Client: Which surface of the target does the binder cover? The target is a WYL domain-containing protein from a Chloroflexota bacterium.

Target sequence: MPTIRSKADYEYCLLEILRDARGRVSRVQVYRDFERRYYSSVGGEERTGSSHGGTGPPKWQRGLDDAARRLIINRKVYAPDEDSLEIV

Starting binder, a 90-residue minibinder: SSEKILELAEKLVEIMRQVFEKYLEELKKAPKSEREAIENMLQKTVQKFYEKIERLAEDDEDAEEEAEKRLLRLIFNLRKKLKEIFKENQ

Backbone model:
């Protein structure tokens, strides 16, 4: 399994999770599914470090949040509400 | 710097808001049959602004995150207004 580090890596993982779910997925479930599938592949500080200078969420969660935002902007993911995601 | 990058990104988002407001005025006049073409044009415009923000903030992850959040809020509001316009014209 290649190391998950880049923007594209997180986007790939998120799309795979949403594709497999075949419907609406909560953001909490996305984090759980990502952790189950990919946590051991997350590179170094991304895996254990905290975002925003140490006060924010884990860096891998930021990676997923950023990926979701970019995919929503580009119409590859649909956000029916603030807490849910769905493949387009 | 981070403050300079965010300031420039905020100016880009404000420009996009102004473009969208003018576009929404034209949409109110457009026939229902042009709806798909209008949505495609809007998405192309959104993509252009997204790409500019990405290039502007490529060296500052925190500024990029904040600029993209502001862009996403604007896009959500635009898509909501589009749904309202198209619903009333059904």

Consultant: The binder's second and third helices cover a largely helical patch. It includes the target's positively charged Lys7, Arg62, Arg69, Arg70 and Arg75, along with acidic Asp66 and hydrophobic Ile72 and Ile73. All structures and binding outcomes here are predictions from modeling, not measurements.

Client: The first trial is D62K. The binder's Asp62, on the third helix, forms a salt bridge with the target's Arg62. What happens?

Consultant: Predicted affinity falls sharply, and the binder cannot be placed reliably. Lysine probably turns an attraction to that arginine into repulsion.

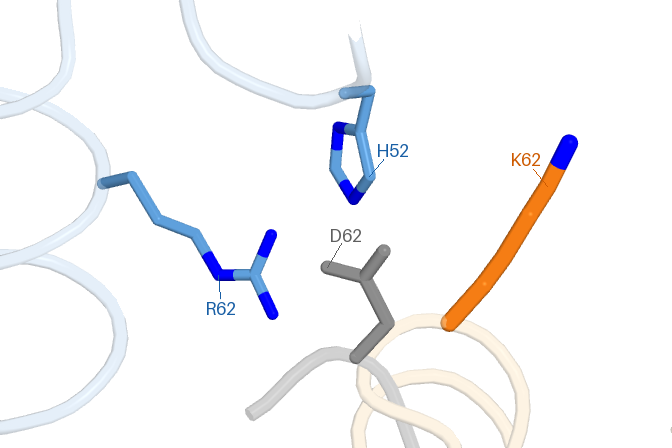
D62K beside the target's His52 and Arg62, with the old side chain gray, the new one orange and target residues blue. Here and below, any dashes link polar atoms that lie close in one sampled model; a bond that most other predictions lack is treated as absent in the text.

Client: What about Q43H with R79N? The binder's Gln43, on the second helix, hydrogen-bonds to the target's Ile73 backbone, and its Arg79, on the third, to the Ile72 and Ile73 backbone. Both touch the target's Arg75.

Consultant: The pair is expected to hurt. His43 still touches Arg75, but Asn79 makes no lasting contact, and the binder's Phe76 leaves Ile72. Losing the backbone bonds is a plausible cause, though either replacement could be responsible.

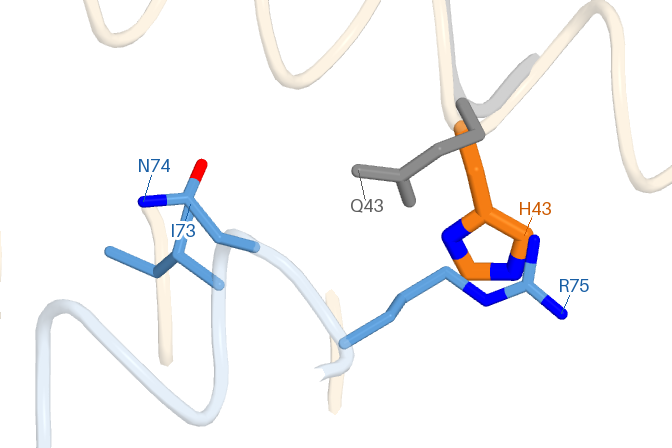
Q43H near the target's Ile73, Asn74 and Arg75.

Client: Take E68D with L72Q. On the third helix, the binder's Glu68 forms a salt bridge with the target's Arg69, while its Leu72 rests against Arg69 and Ile72.

Consultant: Computed binding goes far down, leaving the arrangement uncertain. Aspartate shortens the acid's reach and glutamine makes a hydrophobic contact polar, so either may contribute.

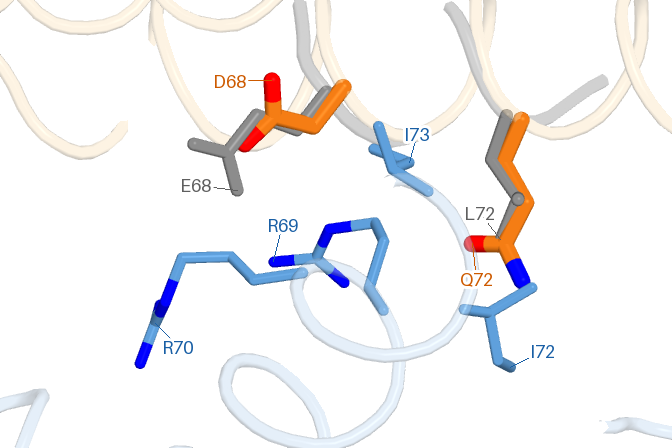
E68D and L72Q, overlaid on the earlier pose, near the target's Arg69, Arg70, Ile72 and Ile73.

Client: And E64Q with E65D? The binder's Glu64 pairs with the target's Lys7. Its Glu65 hydrogen-bonds to the target's His52 and pairs with Arg62, close to Asp66.

Consultant: This is computed to be strongly unfavorable, with no dependable binding position. One acid loses its charge and the other is shortened, which may disrupt the salt bridges.

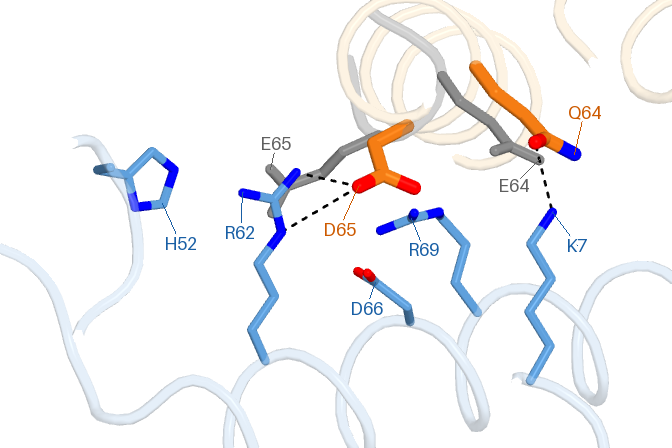
E64Q and E65D among the target's Lys7, His52, Arg62, Asp66 and Arg69.

Client: How about E64P with F76A? The binder's Glu64 has that bridge to the target's Lys7, and its Phe76 contacts the target's Ile72.

Consultant: Predicted affinity falls steeply, and the model settles on no clear complex. Proline removes the charge and may distort the third helix, while alanine gives up hydrophobic surface. Their effects cannot be separated.

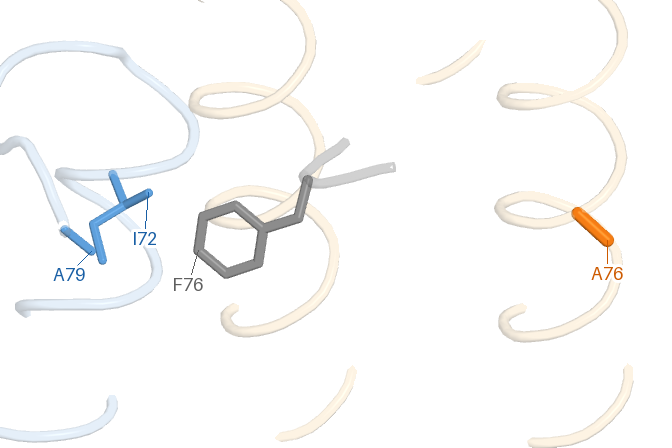
F76A, overlaid on the earlier pose, near the target's Ile72 and Ala79.

Client: D62S with E64D changes the binder's acids that pair with the target's Arg62 and Lys7, respectively. How does it fare?

Consultant: It is expected to hurt badly, and the binder's placement is doubtful. Serine cannot form a salt bridge, and the shorter aspartate may not reach the lysine.

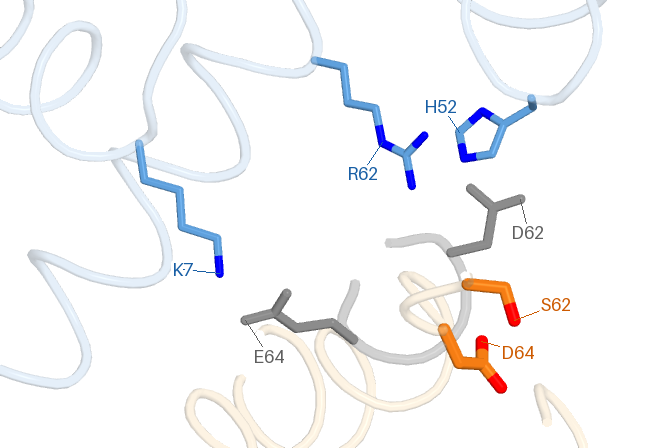
D62S and E64D, overlaid on the earlier pose, near the target's Lys7, His52 and Arg62.

Client: What does R79E do alone? The binder's Arg79 bonds to the target's Ile72 and Ile73 backbone while sitting near the like-charged Arg75.

Consultant: Computed binding goes down. Glu79 finds no stable partner, and the binder's Gln43 also loses its backbone bond. Arginine can donate hydrogen bonds to backbone oxygens and glutamate cannot, which seems to outweigh any relief of repulsion.

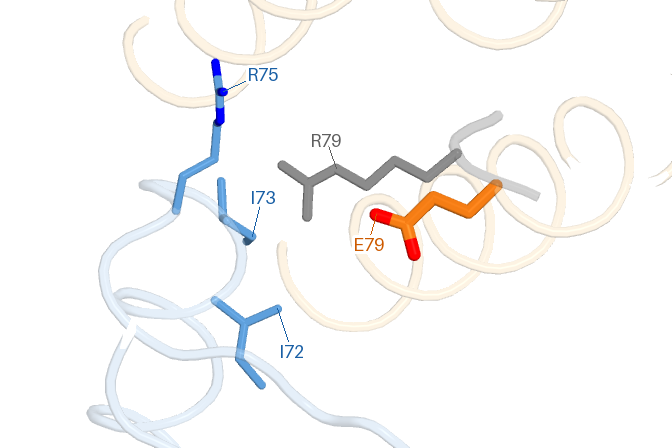
R79E near the target's Ile72, Ile73 and Arg75.

Client: Consider E68M with L71P. The binder's Glu68 pairs with the target's Arg69, and its Leu71 lies against the target's Ile73.

Consultant: Predicted affinity falls, with no trustworthy geometry to inspect. A proline inside the third helix is a likely culprit, so this says little about methionine.

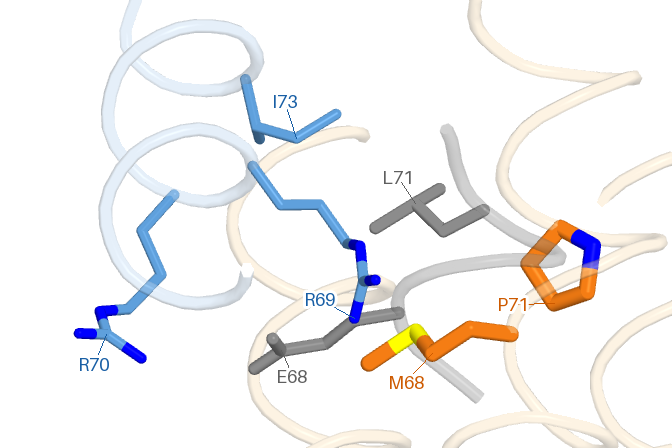
E68M and L71P near the target's Arg69, Arg70 and Ile73.

Client: And Y50K? The binder's Tyr50, on the second helix, leans on the target's Arg70 and Ile73.

Consultant: That is computed to be unfavorable, and the binding arrangement is unresolved. Lysine probably covers the isoleucine poorly while bringing positive charge near the arginine.

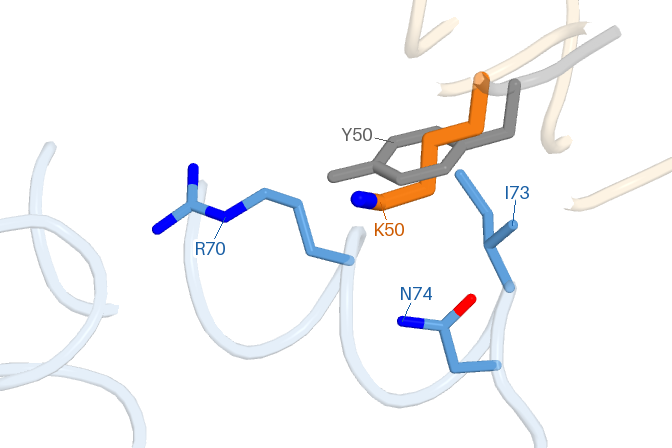
Y50K near the target's Arg70, Ile73 and Asn74.

Client: What about Q47E with L72V? The binder's Gln47, on the second helix, grazes the target's Asn74, and its Leu72 contacts the target's Arg69 and Ile72.

Consultant: Predicted affinity rises, making this the running best. Glu47 still only grazes Asn74, while Val72 adds Ile73 to leucine's contacts. The binder's Asn40 now bonds to the target's Arg75, its Glu65 pairs with Arg69, and its Glu68 touches Ile73. However, its Glu54 loses a bridge to Lys7, its Phe76 leaves Ile72, and its Arg79 loses the Ile72 bond. Smaller valine may let the helix settle differently, or the added acid may suit this positive surface.

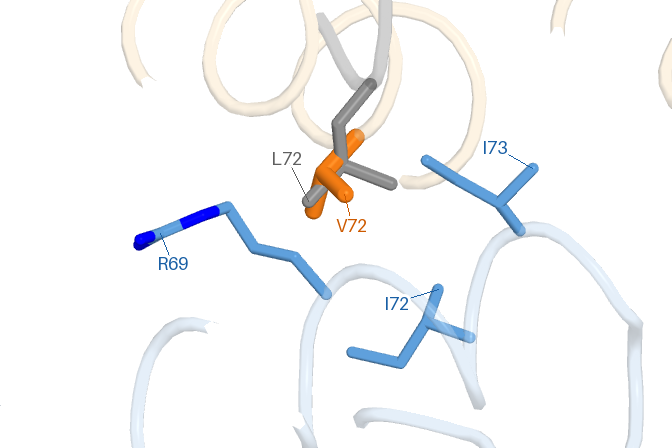
L72V near the target's Arg69, Ile72 and Ile73.

Client: On that design, what do E65Y and E68W do? The binder's Glu65 engages the target's His52, Arg62 and Arg69, and its Glu68 touches Arg69 and Ile73. Both lie near the target's Asp66.

Consultant: Computed binding goes down a long way, and no convincing complex emerges. The bulky rings may crowd the interface, and tyrosine cannot keep glutamate's salt bridges.

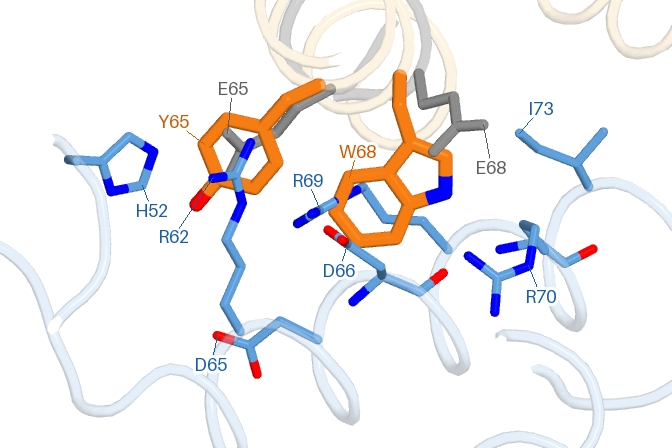
E65Y and E68W, overlaid on the earlier pose, near the target's His52, Arg62, Asp66, Arg69 and Ile73.

Client: And V46A with R79L? The binder's Val46 brushes the target's Ile73. In the running best, its Arg79 simply sits near the target's Arg75.

Consultant: The combination is expected to hurt greatly, leaving the binder's position unclear. Those sparse contacts do not explain so large a drop. Leucine forfeits side-chain hydrogen bonding, and alanine might loosen the binder's own core.

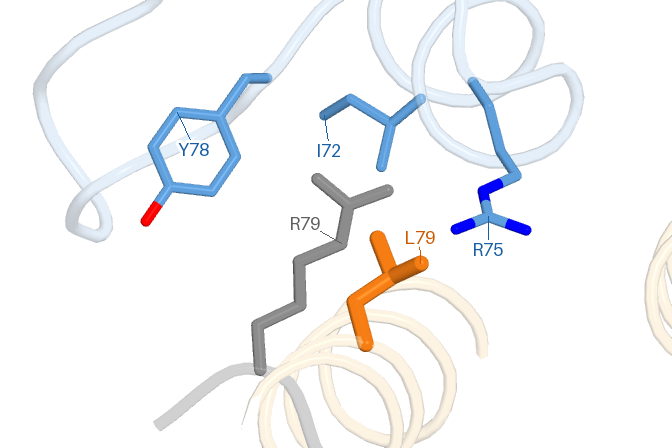
R79L near the target's Ile72, Arg75 and Tyr78.

Client: What about E68L alone? The binder's Glu68 lies against the target's Arg69 and Ile73, close to Asp66.

Consultant: It is computed to be favorable and joins the running best. Leu68 rests on Asp66 and Arg69. The binder's Glu54 regains the target's Lys7, its Asp62 touches His52, and its Glu65 presses against Arg62, although its Asn40 loses Arg75 and its Val72 loses Ile72. Leucine probably removes repulsion from Asp66 while fitting against the arginine's hydrocarbon stem.

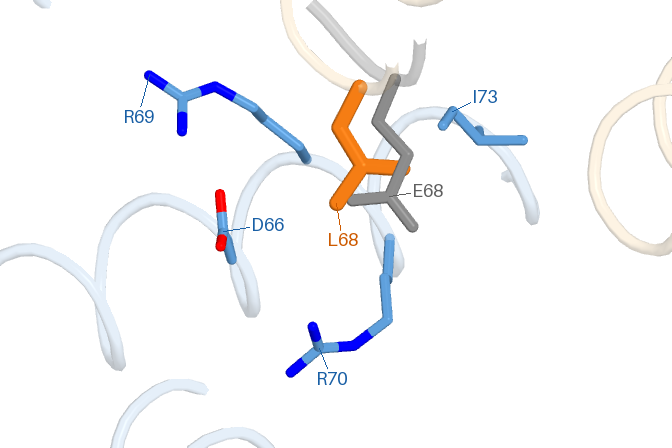
E68L near the target's Asp66, Arg69, Arg70 and Ile73.

Client: How does Q43D fare? The binder's Gln43 still bonds to the target's Ile73 backbone and touches Arg75.

Consultant: Predicted affinity falls. Asp43 gains a salt bridge with Arg75, and the binder's Arg79 now touches that residue too, but the backbone bond disappears. As with histidine here, losing glutamine's bond is the likely cost, and an exposed charge pair apparently cannot repay it.

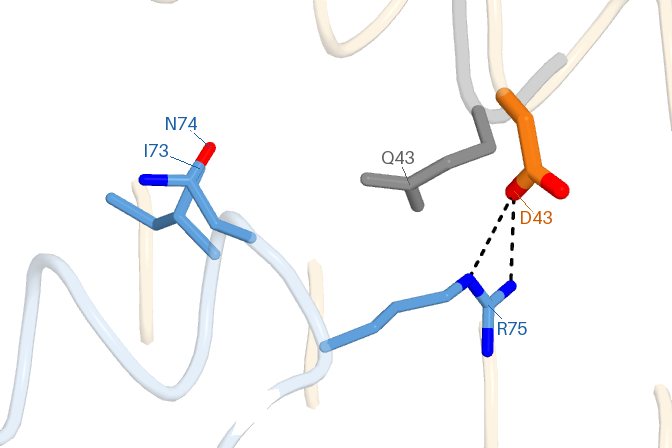
Q43D near the target's Ile73, Asn74 and Arg75.

Client: Take N40D with Y50L, both on the second helix. The binder's Asn40 now has no lasting target contact, and its Tyr50 touches the target's Arg70 and Ile73.

Consultant: Computed binding goes up, so both enter the running best. Asp40 remains unengaged, and Leu50 keeps tyrosine's partners. The binder's Glu54 pairs with the target's Arg70, its Leu68 reaches Arg70, and its Phe76 meets the target's Ala79. Leucine may make room around Arg70 while staying hydrophobic, unlike lysine, but the added negative charge could also contribute.

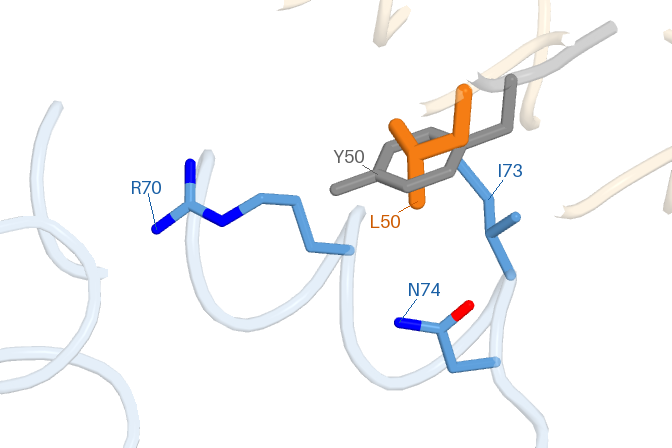
Y50L near the target's Arg70, Ile73 and Asn74.

Client: And E61D with K83A? The binder's Glu61 pairs with the target's Arg62, near the acidic Glu46, while its Lys83 has no regular partner on the target.

Consultant: Predicted affinity is about the same, and the running best stands. Asp61 keeps both the bridge and the acidic neighbor, Ala83 stays unengaged, and the binder's Phe76 loses the target's Ala79. Either acid seems able to reach the arginine.

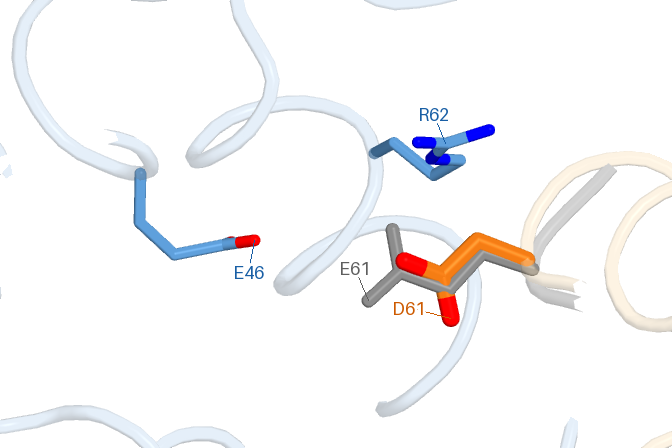
E61D near the target's Glu46 and Arg62.

Client: What if E61D comes with F76I? The binder's Glu61 has the same bridge to the target's Arg62, and its Phe76 rests on the target's Ala79.

Consultant: Computed binding hardly moves, so neither is kept. Asp61 holds the bridge, Ile76 only skims the target's Ile72 and Ala79, and the binder's Val72 regains Ile72. The ring appears dispensable in this combination.

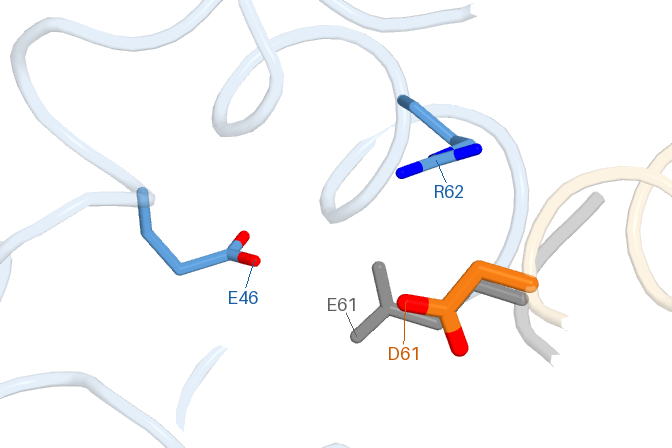
E61D beside the target's Glu46 and Arg62.

Client: What about L71F, where the binder's Leu71 contacts the target's Ile73?

Consultant: It is computed to be neutral and is not carried forward. Phe71 touches the same isoleucine, so the extra bulk seems to fit without adding anything.

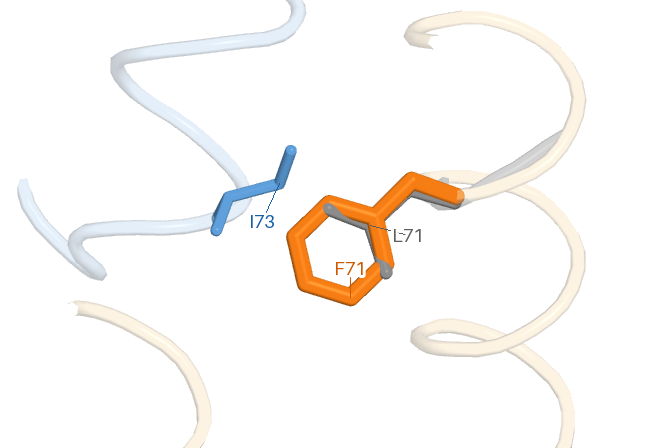
L71F beside the target's Ile73.

Client: And I75V? The binder's Ile75 also lies against the target's Ile73.

Consultant: Predicted affinity is essentially unchanged, and the running best stays. Val75 makes only glancing contact, suggesting that the neighboring hydrophobic side chains cover Ile73 adequately.

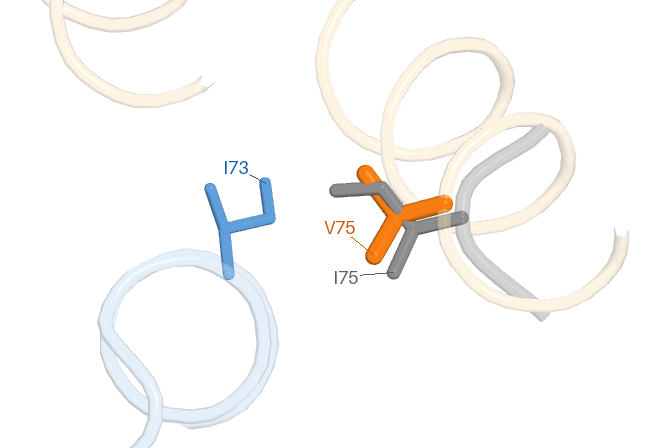
I75V beside the target's Ile73.

Client: Which design is best overall?

Consultant: The one carrying N40D, Q47E, Y50L, E68L and L72V. Its predicted affinity is far above the starting binder's, and its interface is modeled with confidence.

Final sequence: SSEKILELAEKLVEIMRQVFEKYLEELKKAPKSEREAIEDMLQKTVEKFLEKIERLAEDDEDAEEEALKRLVRLIFNLRKKLKEIFKENQ

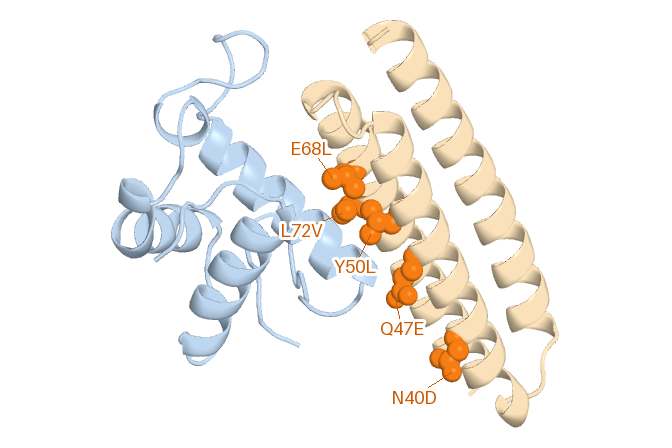
The final complex, with the target pale blue, the binder pale orange and side chains that differ from the start as orange spheres.

Client: What does this target want from a binder?

Consultant: The predictions favor acids facing its positive residues: the binder's Glu61, Asp62 and Glu65 around the target's Arg62, its Glu64 at Lys7, and its Glu54 at Arg70. Position 61 appears to accept either acid.

They also favor moderately sized hydrophobic side chains over the target's Arg69, Arg70 and Ile73. The binder's Leu50, Leu68, Leu71, Val72 and Ile75 fill that role, with some latitude in size at 71 and 75. Among these, only Leu68 has a predicted gain shown in isolation. At the edge, the binder's Gln43 and Arg79 are worth keeping as hydrogen-bond donors to the target's Ile73 and Ile72 backbone.

The predictions disfavor lysine at binder positions 50 and 62, an acid at 68 beside the target's Asp66, and acids at 43 or 79, despite the nearby Arg75. On evidence from paired replacements only, they also argue against prolines in the third helix, large rings at 65 and 68, and shortening or neutralizing the glutamates at 64 and 65.